A tryptophan lies among the helices of the target site, in a patch of aromatic and aliphatic side chains bordered by charged ones. The target is a MarR family transcription regulator from Lactobacillaceae, and the binder was a helical minibinder of 65 residues. All structures and binding effects here were predicted by computer, and none is an experimental finding.

Target sequence: MTESEIHERFVDTYMHILKYVGDFVSVPTRPYKITFEAYTVMRMIATSEEPLTLVKIAKEQRVSRSAIARQINVLLDLKYIEQTTNTHDRRIKYLSLTPAGHKVEQEITTASEERFHQWVQVYGEKRASDTLRYINDAEQKATELGFSGFSGLHDKRGRHTEYSDPKTKN

Starting binder: SAFLQLFEFGLSLMLFAVPDGQDKQEILDDAEKLYRNFADVARKAGDDKLLKEIEDSYDEFKRRA

Folding the sequences together gives this model.
């Protein structure tokens, strides 16, 4: 097999696995009319110890501000989040979950955790743990080598079903 | 091995796509493509043990899908 053929098979394999990871993580969010990415924004707001702005979320998720803005606009339209303006600097807008948003975030998290548990039973606990270690090692190695660019939604705060794109950092 | 684990990881997610309501024939076609890619690498490397492990995993996937 030539290097060109190996490269082509790598790209094809990556694209197929990425599709099924995306499908897997997205199922719990569909009843609520949001993407997985919008859910991760809600979860970050729900778990943050400090008030969050669009800029902070984009920085933490390592994605563009325009990408976060689109997710925030969807969440505002659905009334899952609200903005409050800093009384001393009206350019600063803090994001918080509404009561409906808090309920949706909790319901999606519960469904996602149950779905992940079912997947662990099918795949095997050791295999799942080893797979997460492999993904984390590849991501760390890419960071050490200075690779940057488009980032999938990586959450190093202990997410178990987190979709990982080894070519991508925030 | 990490190579076998990546293959098995992909198949495990495809198993969930069926009950999630995705088209079963499309999933089976995608799984066959994945199998061919991984098996061809193992075959060309002459790694008969790895090739058998890949084939066993694919056969198990087909039984469960």
């Amino acid at each position: 097999m030539t290097e060109s053929e190996i490269h082509e098979r790598f790209v094809d394999t990556y694209m197929h696995i990425l599709k099924y990871v995306g499908d897997f993580v997205s199922v719990p969010t569909r009843p609520y009319k949001i993407t997985f990415e919008a859910y991760t924004v809600m979860r970050m707001i729900a778990t943050s110890e400090e008030p969050l702005t669009l800029v902070k979320i984009a920085k933490e998720q390592r994605v563009s501000r325009s990408a976060i803005a689109r997710q925030i606009n969807v969440l505002l339209d659905l009334k899952y989040i609200e903005q409050t303006t800093n009384t001393h600097d009206r350019r600063i807008k803090y994001l918080s979950l509404t009561p409906a948003g808090h309920k949706v975030e909790q319901e999606i998290t519960t469904a996602s955790e149950e779905r992940f548990h079912q997947w662990v039973q099918v795949y095997g606990e050791k295999r799942a743990s080893d797979t997460l270690r492999y993904i984390n090692d590849a991501e760390q190695k890419a960071t050490e080598l200075g690779f940057s660019g488009f980032s999938g939604l990586h959450d190093k705060r202990g997410r178990h079903t987190e979709y990982s794109d080894p070519k991508t950092k925030n | 091995s990490a190579f076998l684990q990546l293959f098995e990881f992909g198949l495990s997610l495809m198993l969930f796509a069926v009950p999630d309501g995705q088209d079963k024939q499309e999933i089976l076609d995608d799984a066959e493509k994945l199998y061919r890619n991984f098996a061809d690498v193992a075959r060309k490397a002459g790694d008969d043990k790895l090739l058998k492990e890949i084939e066993d995993s694919y056969d198990e996937f087909k039984r469960r899908a």

At the start, the binder's first helix lay against that tryptophan, the target's Trp119, and the nearby Tyr20, Phe24 and Tyr123. Its second helix ran along the target from Tyr20 toward Met1. Each trial swapped binder residues in the working design, the best one found up to that point.

## Trial 1: Leu13Ile

The binder's Leu13 nestled among the target's Tyr20, Val21, Phe24 and Trp119. Replacing it with isoleucine was predicted to be tolerated, with no real gain, and the working design kept leucine. Ile13 met the same partners, suggesting that this hydrophobic patch accepts either branching pattern in a side chain of this size.

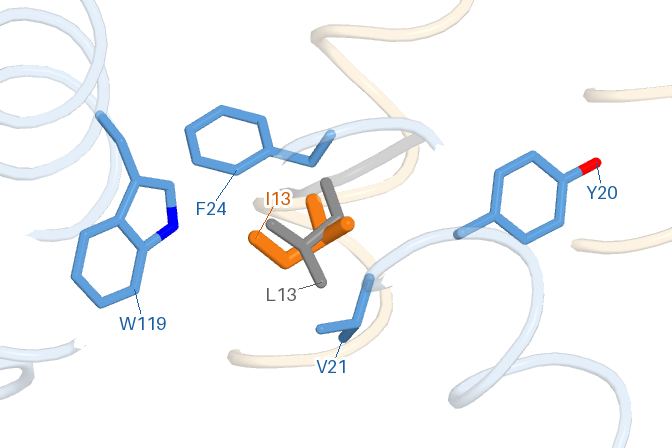
Leu13Ile beside target Tyr20, Val21, Phe24 and Trp119, with the old side chain gray, the new one orange and the target's residues blue. Dashes in these pictures mark polar contacts in a single prediction; the description keeps to bonds found in a majority of the models.

## Trial 2: Gln5Asn

Gln5, early in the binder's first helix, made a backbone hydrogen bond to the target's Tyr123. Shortening it to asparagine was predicted to be advantageous, and the swap was adopted. Asn5 kept that bond, added hydrogen bonds to the target's Tyr123, Thr131 and Arg127 backbone, and rested against Asp130, Thr131 and Tyr134. The shorter side chain probably held its amide at a better distance from these polar groups.

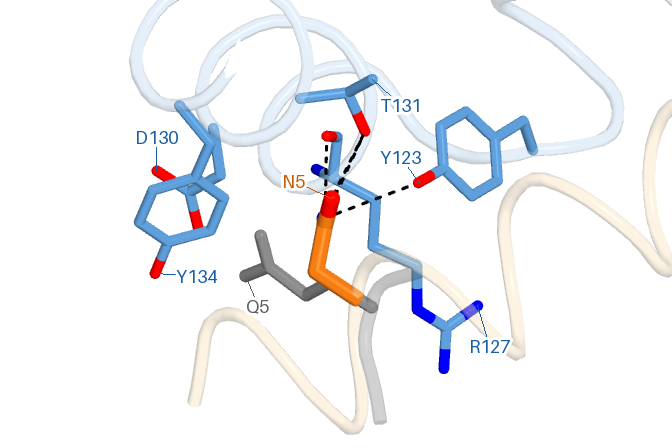
Gln5Asn with target Tyr123, Arg127, Asp130, Thr131 and Tyr134.

## Trial 3: Phe16Lys

The ring of the binder's Phe16 lay against the target's Phe24, Gln118, Trp119 and Val122. Lysine here was predicted to be severely damaging and was discarded. The variant could not be placed reliably on the target, so its contacts are unknown. A flexible, charged chain is probably a poor substitute for a flat ring in such nonpolar surroundings.

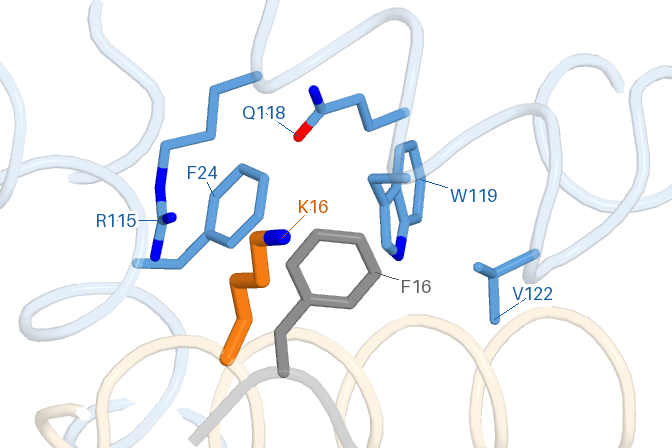
Phe16Lys, laid onto the earlier design's pose, with target Phe24, Gln118, Trp119 and Val122.

## Trial 4: Ala2Pro + Lys33Arg

The binder's Ala2 touched the target's Tyr134, while Lys33, in the second helix, leaned on the target's His16. The pair was predicted to be advantageous, and both swaps entered the working design. Pro2 stayed against Tyr134, Arg33 reached the target's Asp12 as well as His16, and the binder's Asn37 gained hydrogen bonds to the target's Arg9 and Thr13. Proline often suits the start of a helix and arginine offers a broader tip, but either swap could explain the gain.

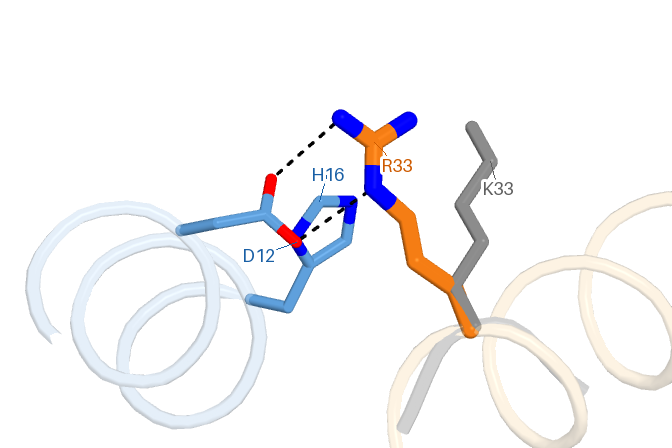
Lys33Arg with target Asp12 and His16.

## Trial 5: Ile27Tyr + Arg36Tyr

In the binder's second helix, Ile27 rested on the target's Tyr20 and Arg36 only grazed its Arg9. The two tyrosines were predicted to be very damaging and were dropped. Tyr27 stayed on Tyr20 and hydrogen-bonded to the target's Asp23, while Tyr36 found no lasting partner. Elsewhere, the binder's Leu13 left the target's Trp119, and its Asp20 lost a salt bridge to the target's Arg115. Added bulk may have displaced the first helix.

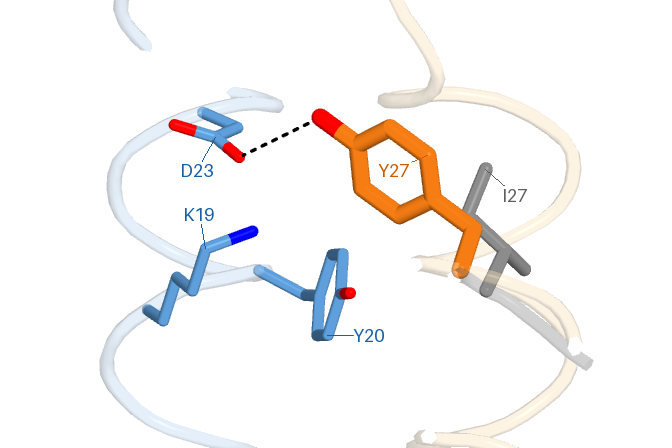
Ile27Tyr with target Lys19, Tyr20 and Asp23.

## Trial 6: Ser12Ala + Asp40Thr + Lys44Gly

The binder's Ser12 hydrogen-bonded to the target's Trp119, Asp40 formed a salt bridge with its Arg9, and Lys44 lay against its Met1. This combination was predicted to be damaging, so the working design stood. Ala12 and Thr40 still touched the target but without those polar bonds, and Gly44 lost contact. Any of these losses could have mattered, as could glycine's tendency to loosen a helix.

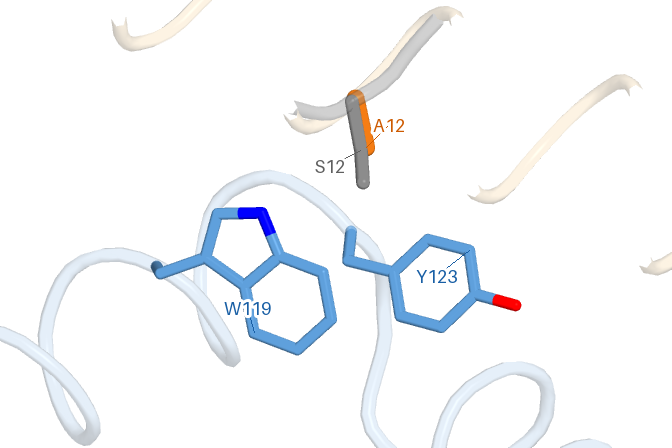
Ser12Ala with target Trp119 and Tyr123.

## Trial 7: Gly10Ile

Gly10, in the binder's first helix, scarcely reached the target's Ile17. Isoleucine was predicted to be advantageous and was carried forward. It lay against the target's His16 and Ile17, while the binder's Leu6 and Phe9 gave up their own contacts with Ile17. The new side chain probably filled a gap over hydrophobic surface, and replacing glycine may also have steadied the helix.

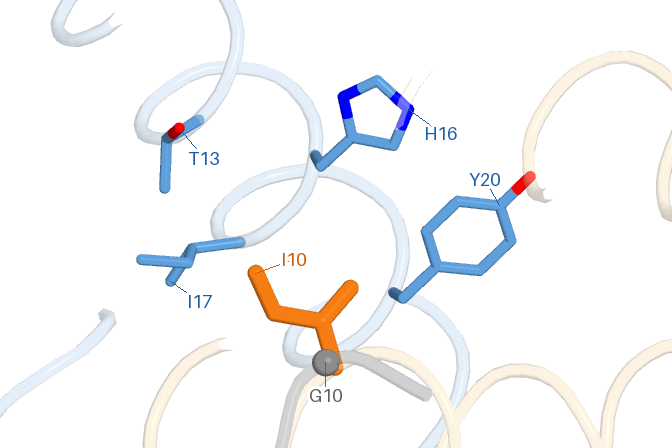
Gly10Ile with target Thr13, His16, Ile17 and Tyr20.

## Trial 8: Gln22Lys + Lys49Glu

Gln22, in a binder loop, hydrogen-bonded to the target's Lys19 and Asp23. Lys49, in the third helix, had no regular contact with the target. The prediction for this pair was damaging, and it was set aside. Lys22 formed a salt bridge with Asp23 but came close to the target's positively charged Arg30, and Glu49 stayed clear of the interface. The binder's Glu26 and Asp30 gained salt bridges to Lys19, so new charge pairs alone evidently did not ensure a better design.

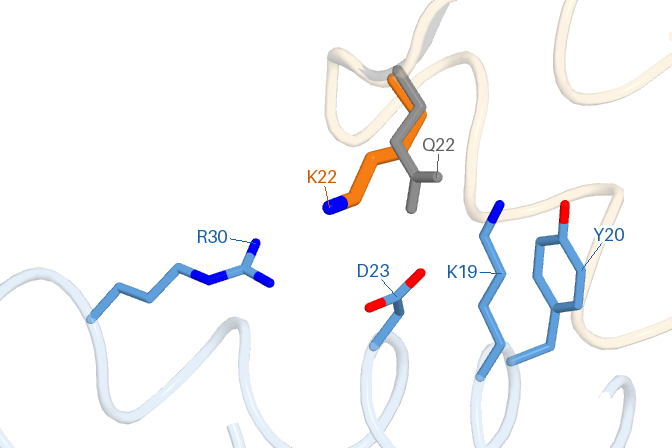
Gln22Lys with target Lys19, Tyr20, Asp23 and Arg30.

## Trial 9: Pro19Phe + Gln22Lys + Lys49Glu

The previous two swaps returned alongside one at the binder's Pro19, which sat late in the first helix without a steady target partner. Together they were predicted to be advantageous, and all three joined the working design. The same salt bridges appeared, and the binder's Met14 picked up the target's His16. Comparison with trial 8 credits Pro19Phe with the difference, yet Phe19 made no steady contact either. The contacts leave this unexplained, though removing proline may have let the helix end settle.

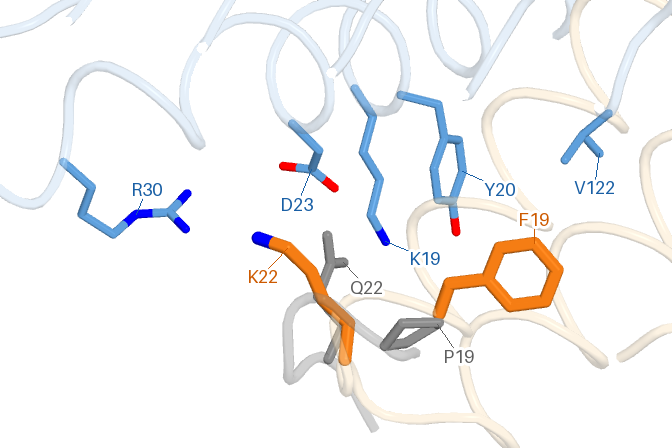
Gln22Lys and Pro19Phe with target Lys19, Tyr20, Asp23, Arg30 and Val122.

## Trial 10: Phe16Val + Asp20Tyr + Ile27Tyr

The binder's Phe16 sat by the target's Phe24 and Trp119, Asp20 paired with its Arg115, and Ile27 touched its Tyr20. Changing all three was predicted to be severely damaging, and none was kept. No dependable binding arrangement emerged. Valine may have been too small to replace the ring, but the removed charge and the added bulk were also possible causes.

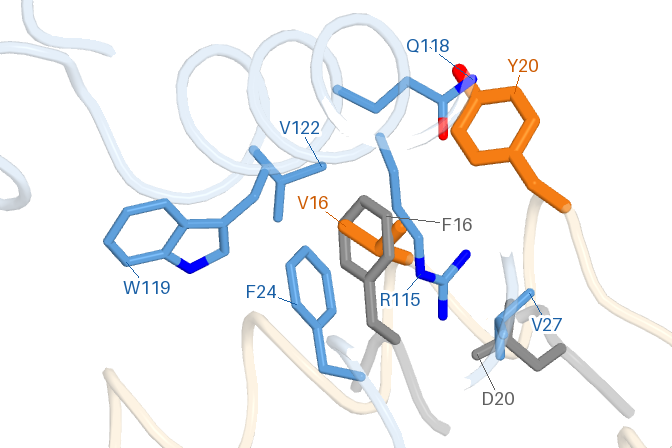
Phe16Val and Asp20Tyr with target Phe24, Val27, Arg115, Gln118, Trp119 and Val122.

## Trial 11: Phe16Tyr + Ile27Arg + Asp30Glu

Here the binder's Phe16 and Ile27 changed together with its Asp30, which bonded to the target's His16, Lys19 and Tyr20. The set was predicted to be very damaging and was rejected. Tyr16 kept most of the ring's packing and hydrogen-bonded to the backbone of the target's Gln118. Arg27, however, left Tyr20 and approached the like-charged Lys19, while Glu30 held only Tyr20. These second-helix changes offered the likelier explanation, although no swap was tested alone.

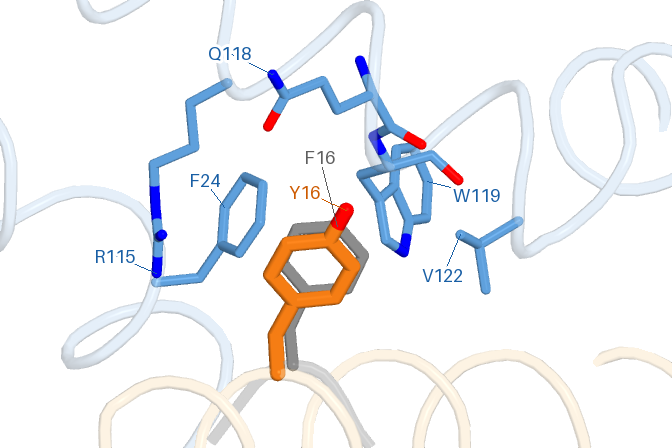
Phe16Tyr with target Phe24, Gln118, Trp119 and Val122.

## Trial 12: Arg33Asp

By now the binder's Arg33 only brushed the target's Asp12. Reversing its charge was predicted to be tolerated but no better, so arginine remained. Asp33 sat near Asp12 at little apparent cost despite their like charges, perhaps because this position lay at the rim, where water can screen repulsion.

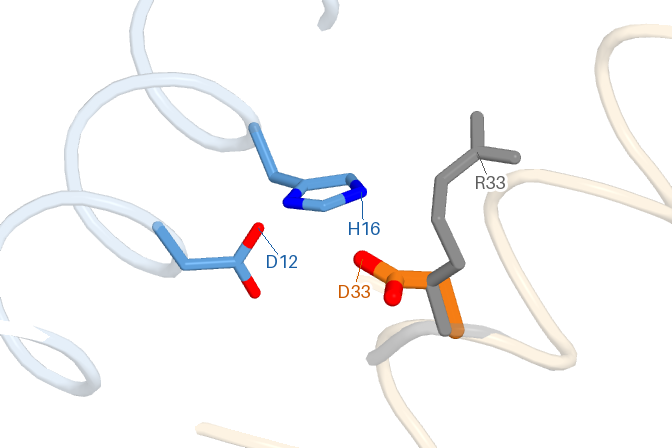
Arg33Asp with target Asp12 and His16.

## Trial 13: Ser1Ile

Ser1, at the binder's tip, made glancing contact with the target's Tyr134. Isoleucine was predicted to be severely damaging, and serine stayed. Ile1 touched Tyr134 just as lightly, but the binder's Asn5 lost hydrogen bonds to the target's Tyr123 and Arg127 backbone, along with its contact with Asp130. Serine often caps the start of a helix, so its removal may have unsettled the turn carrying Asn5.

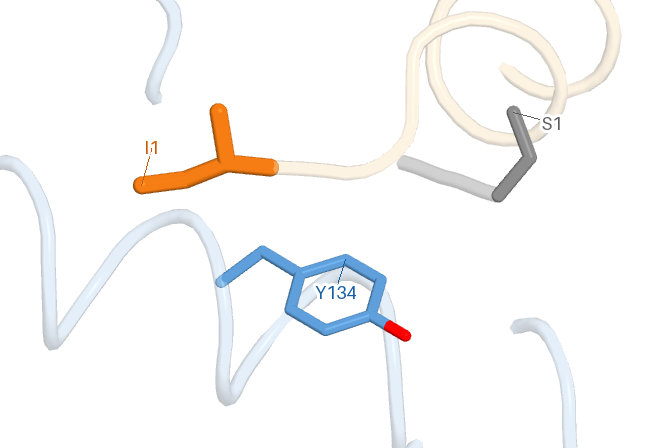
Ser1Ile near target Tyr134, with the old binder laid onto the new pose.

## Trial 14: Phe38Met + Lys44Leu

The binder's Phe38 rested on the target's Thr13. Its Lys44 touched the target's Met1 and paired with Glu5, though close to the like-charged Arg9. The two swaps were predicted to be damaging and went no further. Met38 hardly reached Thr13, Leu44 had no stable contact, and the binder's Met14 and Leu34 slipped off the target's His16. Lost packing and the lost salt bridge probably outweighed any relief from repulsion.

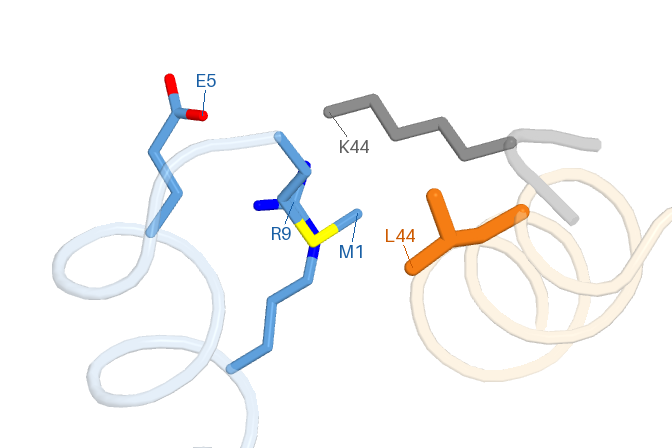
Lys44Leu with target Met1, Glu5 and Arg9.

## Trial 15: Phe9Leu

The binder's Phe9 spanned the target's Val21, Trp119, Tyr123 and Thr131. A leucine was predicted to be damaging, leaving the working design unchanged. Leu9 kept the aromatic partners but no longer reached Val21 or Thr131. Being hydrophobic was apparently not enough, and the broader ring probably filled this space better.

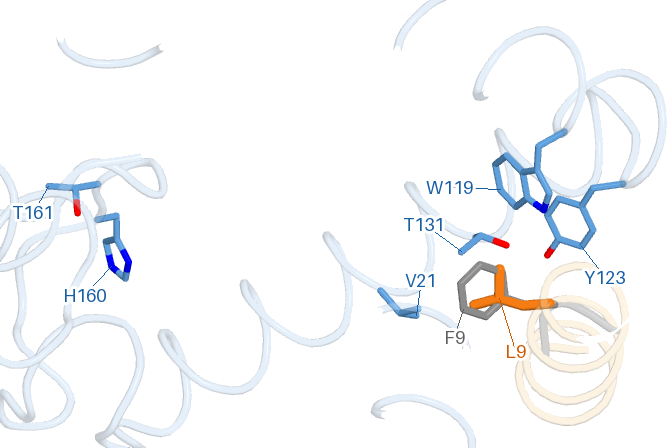
Phe9Leu with target Val21, Trp119, Tyr123 and Thr131.

## Trial 16: Met14Lys + Asp30Thr

The binder's Met14 covered the target's His16 and Tyr20, while Asp30 bonded to both and to the target's Lys19. Predictions marked the pair as very damaging, and it was not retained. Lys14 still lay against both rings and even hydrogen-bonded to them, but Thr30 barely met either and could not form the salt bridge. Salt bridges from the binder's Lys22 and Glu26 also vanished. Both the dismantled polar network and a partly buried lysine were plausible causes.

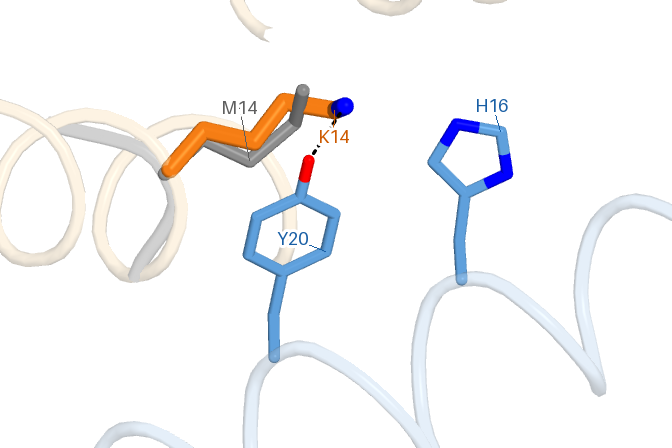
Met14Lys with target His16 and Tyr20.

## Trial 17: Met14Gly

This time the binder's Met14, lying on the target's His16 and Tyr20, changed alone. Glycine was predicted to be severely damaging, so methionine was kept. Gly14 only skimmed Tyr20, and the binder's Asp30 and Asn37 lost hydrogen bonds to the target's His16 and Asp12, respectively. The swap probably left a hollow and weakened the helix, roughly the reverse of Gly10Ile.

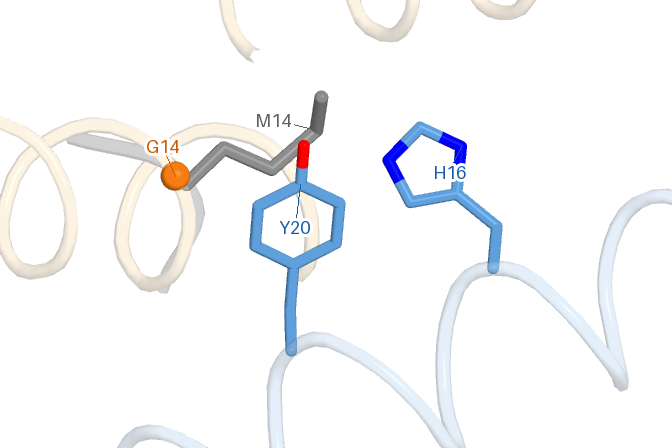
Met14Gly with target His16 and Tyr20.

## Trial 18: Asp40Gln

The binder's Asp40 lay against the target's Arg9 in a salt bridge. Neutral glutamine was predicted to be damaging and was not adopted. Gln40 made only faint contact with Arg9, and the binder's Glu26 and Asp30 lost their bridges to the target's Lys19. As with threonine in trial 6, the result suggested that Arg9 is best met by a negative charge.

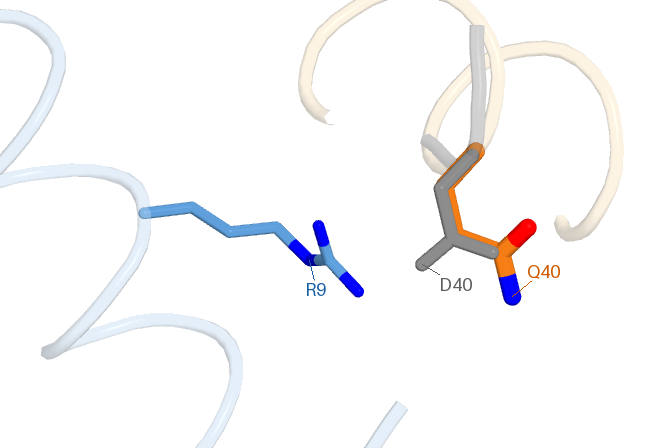
Asp40Gln with target Arg9.

## Trial 19: Pro2Val + Leu13Tyr + Lys22Pro

The binder's Pro2 touched the target's Tyr134, Leu13 occupied the patch between its Tyr20 and Trp119, and Lys22 paired with its Asp23. These swaps were predicted to be very damaging and were declined. Val2 and Tyr13 kept the old partners, Pro22 lost contact, and the binder's Asn5 drew away from the target's Arg127, Asp130 and Thr131. Crowding by tyrosine, an altered helix start or the lost salt bridge could each have contributed.

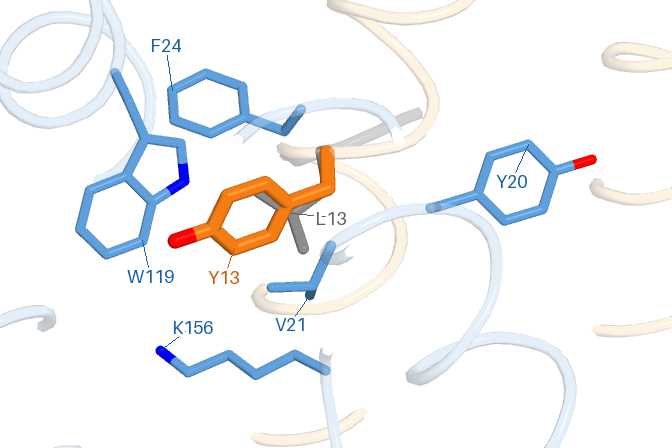
Leu13Tyr with target Tyr20, Val21, Phe24 and Trp119.

## What this target wants from a binder

The best design came from trial 9 and carried Ala2Pro + Gln5Asn + Gly10Ile + Pro19Phe + Gln22Lys + Lys33Arg + Lys49Glu. It was predicted to be far better than the starting binder, and its interface was modelled with confidence.

Final binder: SPFLNLFEFILSLMLFAVFDGKDKQEILDDAERLYRNFADVARKAGDDELLKEIEDSYDEFKRRA

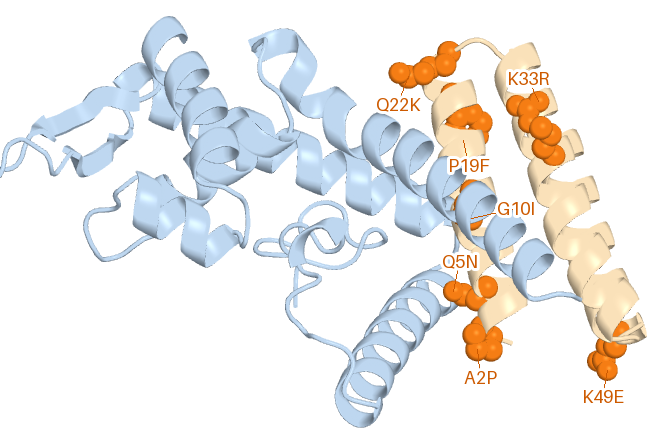
The whole final complex, with the target pale blue, the binder pale orange and side chains that differ from the start as orange spheres.

The predictions favored a well-filled hydrophobic face on the binder's first helix: phenylalanine at 9 and 16 around the target's Trp119, leucine or isoleucine at 13, isoleucine at 10 over the target's Ile17, and methionine at 14 against its His16 and Tyr20.

Around that face, they favored short polar side chains: serine at binder position 1, asparagine at 5 beside the target's Tyr123 and Thr131, and aspartate at 40 opposite its Arg9. The binder's Ser12, Asp20, Ile27, Asp30, Phe38 and Lys44 also seemed worth keeping, though they were changed only in combinations. Position 33 accepted either charge, and phenylalanine was preferred to proline at 19 without any steady target contact.

The predictions argued against shrinking the binder's side chains at 9 and 14, putting a charge at 16, neutralizing 40 or making 1 hydrophobic. Tyrosine and arginine at 27 appeared only in strongly disfavored designs, and new hydrogen bonds or salt bridges often failed to make up for contacts lost elsewhere.